# Fitting a minibinder to a VWFA domain

How does a small helical protein cover a surface where greasy side chains lie beside charged ones and exposed backbone? Burying leucine or tyrosine is generally favorable, but polar groups stripped of water need new partners. Our target, a VWFA domain-containing protein from Micromonosporaceae, poses this problem. All structures and binding effects here are computed and would need checking by experiment.

Target sequence: MPDWIRRDFGGVGLTQSPPGRHLAALQARYRGSVLLCIDVSSSMGCHEDGRTRVAHAVAGAERFVNDAVGANYDVGLVLWNSGIVRHVPLSRDPRPVLDGLRQARAAGGTNVNPALRLGIQQLGSLTGDRVMAIFGDGDIGPVAPALASSREAAALGIRIIVRGLGEYAAGQMAQIATEDAGDEPGAGVVHTAADIEHGIAGMAGALGLTALSRRGRS

Starting binder: SIREEFEEFFDDEIIEELLESEDELSDELAEKIVDKIMKIRGMSESDAAKLLKQAAEEYKQLKKVFKNLKKLQKEITREFFMDVFVSPDVLQ

Computed backbone of the complex, before any changes:
């Protein structure tokens, strides 16, 4: 007490303090929500640089989750292939998502639309910054339904940030990215499997940078 | 009004100094804030210092929670201290 204010004011004791209520209100006011969506189709089982693509993706996703929690985001997880392999609901606690990532295994085909539909369902009625961060290593499946879902998400104010492994996957993923994603130009291309970890983790750089959803206190 | 007086006091310079604080406020900054609480709210020095101490403890937690929202930290800091010092409380 007296160490940062001049002197002890006659030993004024601390009574029951409500020091948590203002922080809680600000956390609610500035809360964001992000679903991290990781491709776990069979091609993600390819070994590159001593690990599978999915192992590289899990490492990047773990960094992303920790950075997102440190930005006051609730974080959820979607592991997708031709459908939803796993959905971990949004939470401030990163542990359920980290546990879900440890179970990621490559299998099956590719269709991003179920993940997009789930994101709309989970994020569409929330307030604050609502984000889907999606990584894929190939095509996205049927394009027309995915594009329609991306447009619906954008109309609801959901931002979609994408990363694709190589130029082809990045071009496929770019079709569903929203214009207000807040991403840096060219960031959507993950050049090699060794870059997957950084590419996925780097999507966190777009969190909290979209000031429009957070401005306006007078 | 009380809100307007605190808004004028919590200018960019004061907010920057609060953001740059580490584990404790400088003596000079703490004295400025205590004096302003006393003037605007009519509190004793002891009560104003107690209020500031409680706020500073919560602010340290706030800085950890929002550590990765660097572009918004000034706005959040201003909002926090305004909420603390302007809010109606049980003081007479």
């Amino acid at each position: 007490m007296p160490d940062w204010i001049r002197r002890d004011f006659g030993g004024v004791g601390l009574t029951q303090s409500p020091p948590g209520r203002h922080l809680a209100a600000l956390q609610a006011r500035y809360r964001g929500s992000v679903l991290l969506c990781i491709d776990v189709s069979s091609s993600m089982g390819c070994h590159e640089d001593g690990r599978t693509r999915v192992a590289h993706a899990v490492a990047g996703a773990e960094r992303f989750v920790n950075d997102a929690v440190g930005a006051n985001y609730d974080v959820g997880l979607v592991l997708w292939n031709s459908g939803i392999v796993r959905h971990v609901p949004l939470s401030r606690d990163p542990r359920p998502v980290l546990d879900g990532l440890r179970q990621a295994r490559a299998a099956g085909g590719t269709n991003v639309n179920p993940a997009l539909r789930l994101g709309i369902q989970q994020l569409g009625s929330l307030t604050g910054d609502r984000v889907m961060a999606i990584f894929g290593d190939g095509d996205i499946g049927p394009v027309a339904p995915a594009l329609a879902s991306s447009r619906e998400a954008a109309a609801l104010g959901i931002r979609i940030i994408v990363r694709g492994l190589g130029e082809y996957a990045a071009g496929q993923m770019a079709q569903i990215a929203t214009e207000d994603a807040g991403d840096e130009p060219g960031a959507g291309v993950v050049h090699t499997a060794a870059d997957i970890e950084h590419g996925i983790a780097g999507m966190a750089g777009a969190l909290g940078l979209t000031a429009l959803s957070r401005r306006g206190r007078s | 009004s009380i809100r307007e007086e605190f808004e004028e006091f919590f200018d960019d310079e004061i907010i920057e100094e609060l953001l740059e604080s580490e584990d404790e406020l400088s003596d000079e900054l703490a004295e400025k804030i205590v004096d302003k609480i006393m003037k605007i709210r009519g509190m004793s020095e002891s009560d104003a210092a107690k209020l500031l101490k409680q706020a500073a403890e919560e602010y340290k937690q706030l800085k950890k929670v929002f550590k990765n929202l660097k572009k918004l930290q000034k706005e959040i800091t201003r909002e926090f201290f305004m909420d603390v010092f302007v809010s109606p409380d049980v003081l007479q």

At the start, binder L62, V65, F66, I76 and F80 cover target L23, L26 and Y30. Binder E58 hydrogen-bonds to the backbone of target R21, H22 and L23, while binder E79 and D83 pair with target R29. Other contacts reach target W4 and F9. Each mutant is built on the best design so far and compared with it, and every replacement is in the binder.

## L52F+Q61R+E75D

What happens if we enlarge two side chains and shorten an acidic one?

Prediction: L52F+Q61R+E75D scores far below the start. Binder L52 originally rests on target W4, and binder E75 hydrogen-bonds to target Y30. Aspartate may fall short of that tyrosine, but the mutant has no reliable modelled placement in which to check.

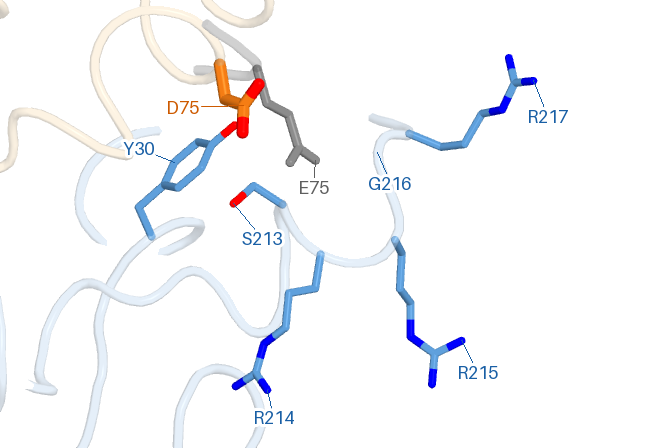
E75D near target Y30 and R214, with the old side chain gray, the new one orange and target residues blue. The close-ups each come from a single predicted structure, whose polar contacts are dashed; a bond that most other predictions lack is treated as absent in the text.

## E24G+E45Q+K53M+K67L

How does removing four charges affect the complex?

Prediction: E24G+E45Q+K53M+K67L is predicted to destabilize it. Binder position 53 trades target L14 for I5 and F9, and binder position 45 moves from target F9 to W4. As the binder shifts, its L25 and A56 leave target W4; new contacts with target M1 and P2 apparently do not compensate.

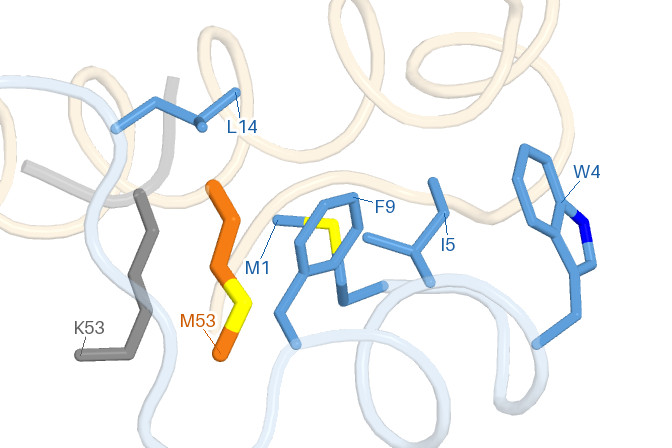
K53M among target I5, F9 and L14.

## D27E+L52F+E58V+S87D

What if valine takes position 58, alongside three other replacements?

Prediction: D27E+L52F+E58V+S87D is expected to reduce affinity sharply, and no dependable binding arrangement emerges. Binder E58 meets the target backbone at the start of a helix, where free amide groups commonly welcome a carboxylate. Valine's side chain cannot accept hydrogen bonds, a plausible part of the cost.

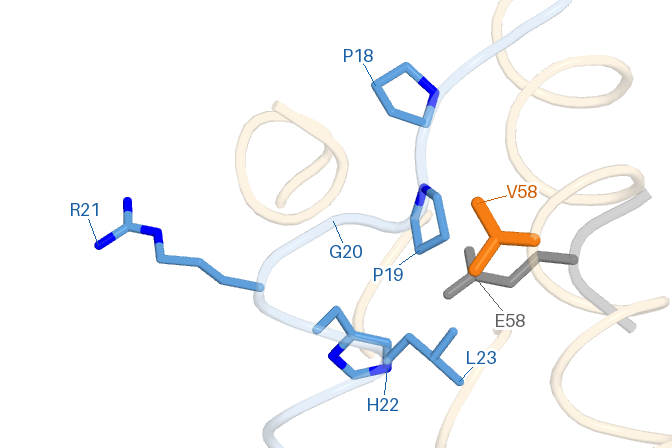
E58V beside target G20, R21, H22 and L23.

## E24R+L25F+Q61N

Suppose we add bulk to a binder loop and shorten its Q61. What follows?

Prediction: With E24R+L25F+Q61N, predicted binding is greatly reduced, and the binder's position becomes uncertain. Binder L25 starts against target W4, while binder E24 and Q61 only graze the target. These modest contacts do not explain so large a loss.

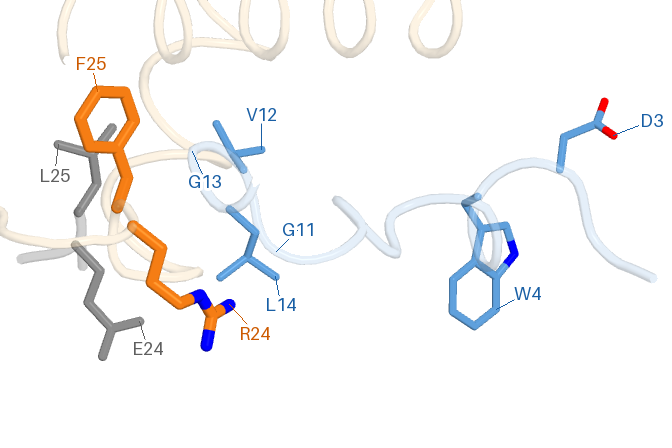
E24R+L25F near target D3, W4 and L14.

## E58F+E75Y+I76L+P88Q

What comes of a set that turns two glutamates into aromatics?

Prediction: E58F+E75Y+I76L+P88Q scores below the start. The binder docks differently: its F58 lies against target L23, L26 and Y30, without glutamate's backbone hydrogen bonds. Binder positions 75 and 76 leave target Y30 for L212. The new packing seems a poor exchange for the original interactions.

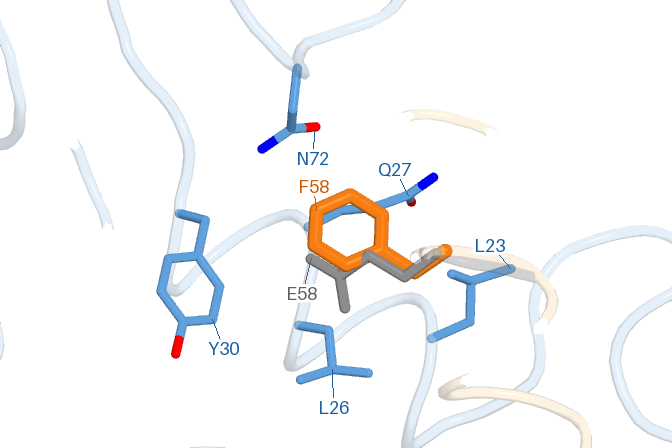
E58F with target L23, L26 and Y30, the old binder overlaid on the new arrangement.

## V65I+L72Q+I76A+E79D

What if position 65 grows while the side chains around target Y30 become smaller or more polar?

Prediction: V65I+L72Q+I76A+E79D is expected to reduce affinity. Binder Q72, A76 and D79 all still touch target Y30, though probably with less hydrophobic cover. Binder D79 keeps the salt bridge to target R29 but lacks the one to R217, and some packing on target W4 and F9 disappears.

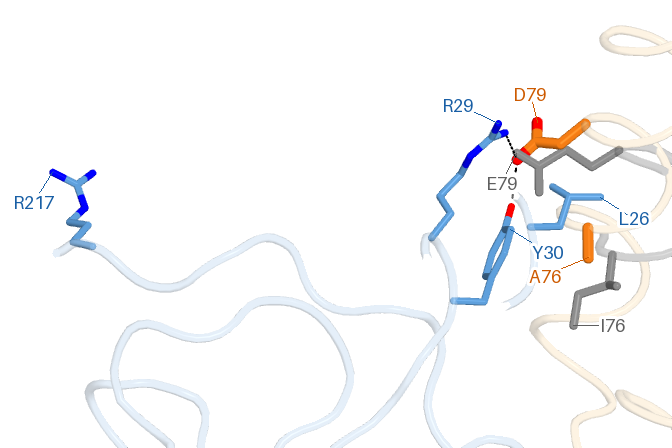
I76A+E79D with target L26, R29, Y30 and R217.

## Q54R+V65I+V84S

How does V65I fare with an arginine and a serine for company?

Prediction: Q54R+V65I+V84S is predicted to stabilize the complex and becomes the best design so far, with all three replacements carried forward. Binder position 65 moves from target L23 and Q27 to N72. Binder R54 has no lasting contact, and S84 only brushes target H22.

The binder also shifts, giving up some contacts with target W4 and F9. Its unchanged N68 gains a hydrogen bond to the backbone of target L207 and settles against G208 and L209. That repositioning may explain the gain, though no single replacement can claim it.

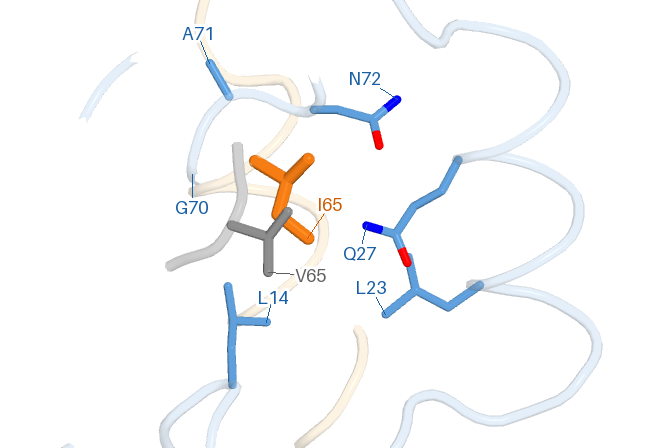
V65I with target L23, Q27 and N72.

## E24D+A56P+E79M+P88L

What do you expect when proline enters a helix and methionine takes position 79?

Prediction: E24D+A56P+E79M+P88L scores far below the best design so far and yields no trustworthy docking. Methionine cannot keep binder E79's salt bridge to target R29. Binder A56 now has no regular target contact, but proline there could distort the helix carrying binder L62 and F66.

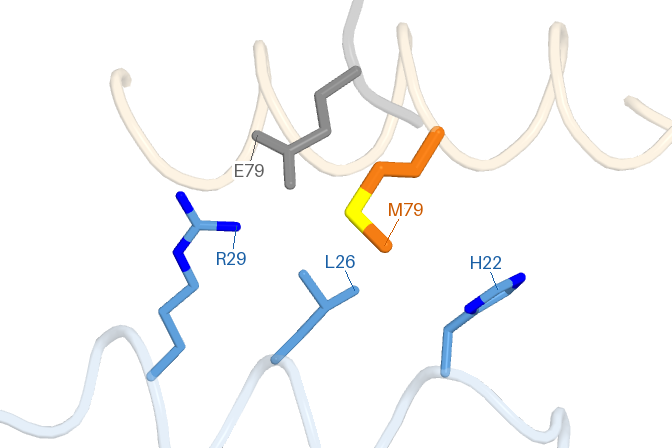
E79M near target H22, L26 and R29.

## E24K+E31Q+E58R+D83N

What if four acidic residues become neutral or positive?

Prediction: E24K+E31Q+E58R+D83N is predicted to destabilize the complex severely, leaving its geometry unresolved. In the best design so far, binder E58 hydrogen-bonds to the backbone of target G20. Arginine, a longer side chain and a hydrogen-bond donor, probably suits that spot poorly.

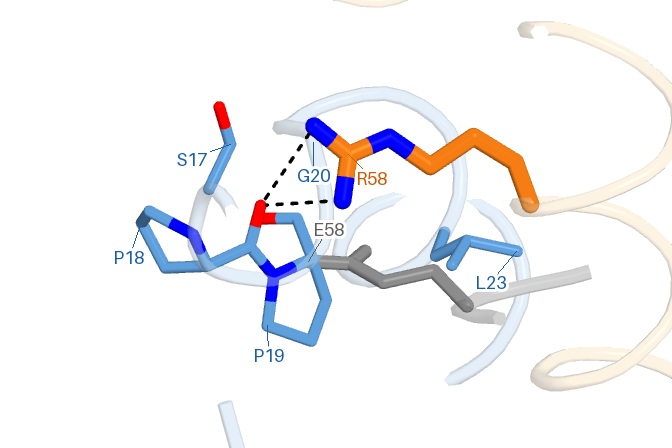
E58R beside target P19, G20 and L23.

## S26D+E31T+V34E

How much do the residues facing the target's N-terminus matter?

Prediction: For S26D+E31T+V34E, predicted binding is much reduced, with no clear placement on the target. Beforehand, binder E31 contacts target P2, while binder S26 and V34 hardly reach the target. These contacts explain little; a charge at position 34 might instead disturb the binder's own packing.

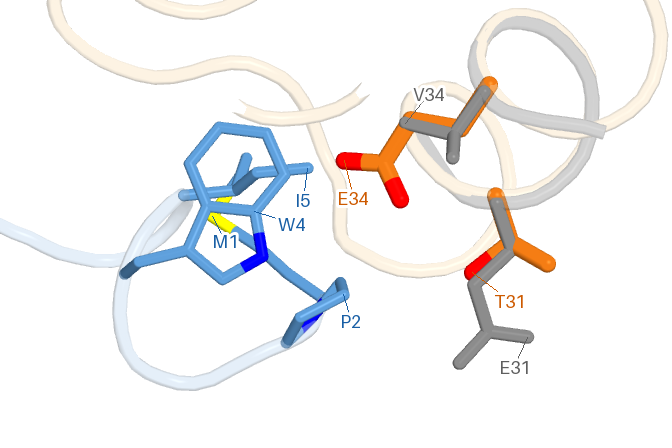
E31T+V34E overlaid on the earlier complex, near target P2, W4 and I5.

## E58H+F80L+D83E

What happens with histidine at position 58 and two fairly conservative replacements?

Prediction: E58H+F80L+D83E is expected to reduce affinity greatly, and the new contacts cannot be assigned. Binder F80 spans target H22, L23 and L26, a patch that leucine may cover less fully. Losing the carboxylate of binder E58 is another possible cause.

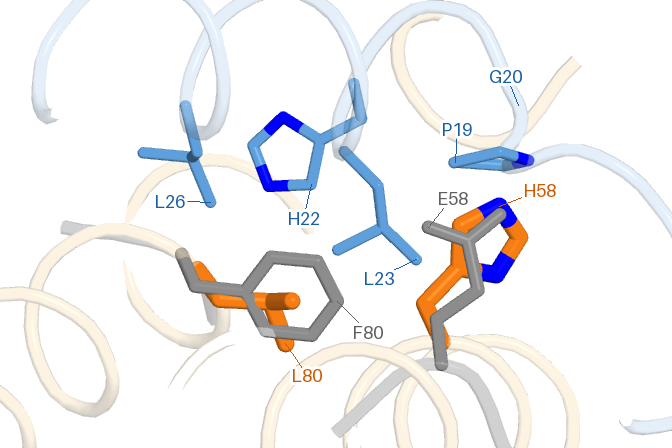
E58H+F80L with target G20, H22, L23 and L26.

## E57G+E79K+F80M+S87D

And if position 80 becomes methionine while its neighbor reverses charge?

Prediction: E57G+E79K+F80M+S87D scores far below the best design so far, without a convincing bound arrangement. Lysine puts a positive charge where binder E79 pairs with target R29, so repulsion is likely. The mutant also loses the F80 ring, and glycine may loosen a binder helix.

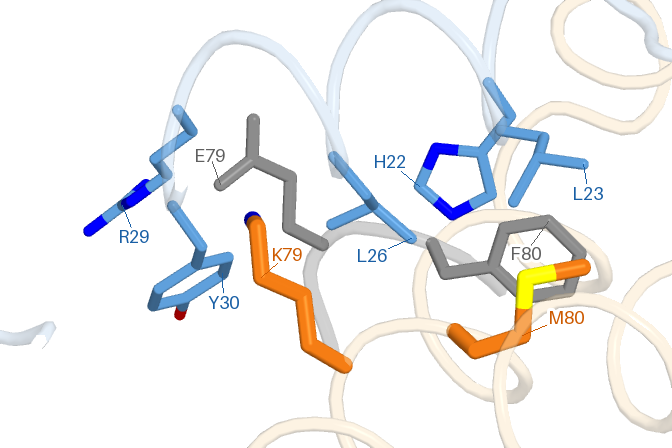
E79K+F80M facing target H22, L26 and R29.

## A30K+L62F+E75W

What do three larger side chains do here?

Prediction: A30K+L62F+E75W is predicted to destabilize the complex strongly. Before replacement, binder A30 meets target I5, binder L62 meets target L23, and binder E75 skims target Y30. Crowding is a reasonable guess, but the mutant's placement is too uncertain to show it.

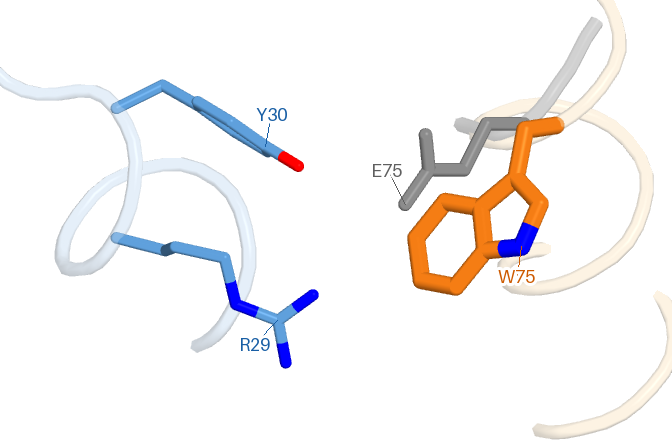
E75W overlaid on the earlier complex, beside target R29 and Y30.

## A30V+L69R+E79A+S87Q

How does the balance change with arginine in a loop and alanine at position 79?

Prediction: With A30V+L69R+E79A+S87Q, predicted binding is reduced. Binder R69 gains hydrogen bonds to the backbone of target Y30 and A71. However, binder A79 cannot pair with target R29, binder F66 leaves target L26, and binder N68 loses its bond to target L207. These losses appear to outweigh the new bonds.

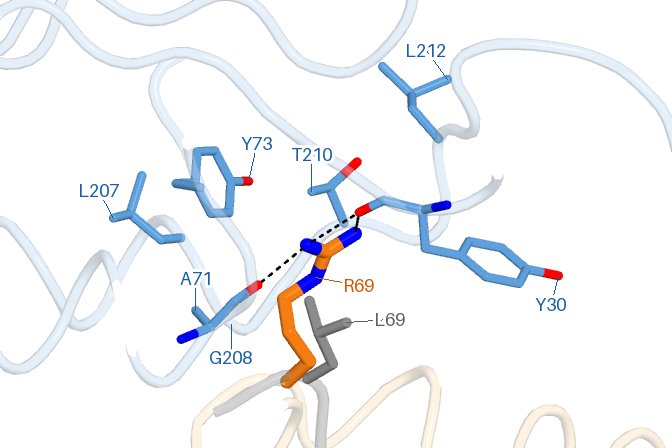
L69R with target Y30, A71 and G208, the old binder overlaid on the new arrangement.

## L25I+A49E+D83N+S87E

What if position 83 loses its charge while positions 49 and 87 each gain one?

Prediction: L25I+A49E+D83N+S87E is expected to enhance affinity, and all four replacements are kept. Binder E87 retains the backbone hydrogen bonds with target R21 and H22 and adds a salt bridge to R21. Binder N83 preserves the contacts with target H22, while binder I25 and E49 have no persistent target partner. The salt bridge is a plausible source of the gain, although S87E is never tested alone.

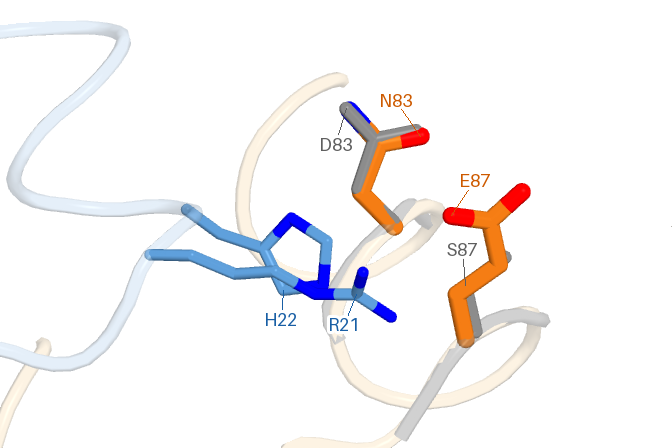
D83N+S87E beside target R21 and H22.

## What does this target want from a binder?

The best design overall is L25I+A49E+Q54R+V65I+D83N+V84S+S87E. It scores far above the start, and its interface is predicted with confidence.

Final binder: SIREEFEEFFDDEIIEELLESEDEISDELAEKIVDKIMKIRGMSESDAEKLLKRAAEEYKQLKKIFKNLKKLQKEITREFFMNSFVEPDVLQ

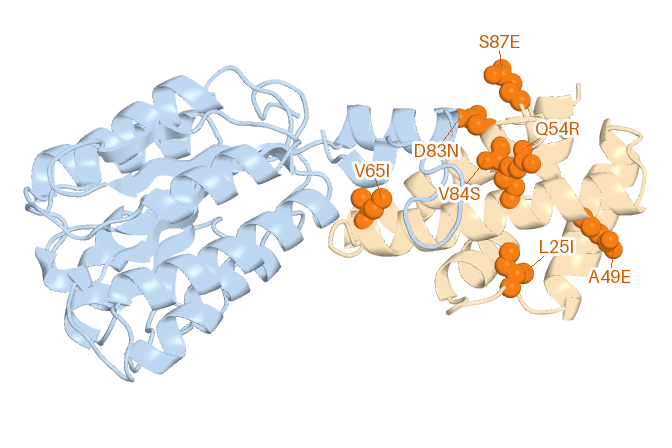
The final complex, with the target pale blue, the binder pale orange and side chains that differ from the start as orange spheres.

The predictions favor a hydrophobic center, with binder L62, L69, L72 and I76 and the rings of F66 and F80 covering target L23, L26 and Y30. Beside it, binder I65 rests on target N72.

Around the rim, they favor polar side chains with specific partners. Binder E58 hydrogen-bonds to the backbone of target G20, binder N68 to that of target G205 and L207, and binder N83 contacts target H22. Acidic residues answer the arginines: binder E79 pairs with target R29, and binder E87 and D89 with target R21.

The predictions argue against replacing glutamate at binder positions 58 and 79 or removing the ring at 80, since every such mutant scores below its parent. Helical proline and extra bulk at position 62 also look risky, on thinner evidence. Because replacements always come in groups, these preferences remain inferences, but together they favor preserving the hydrophobic center and matching charges at its edge.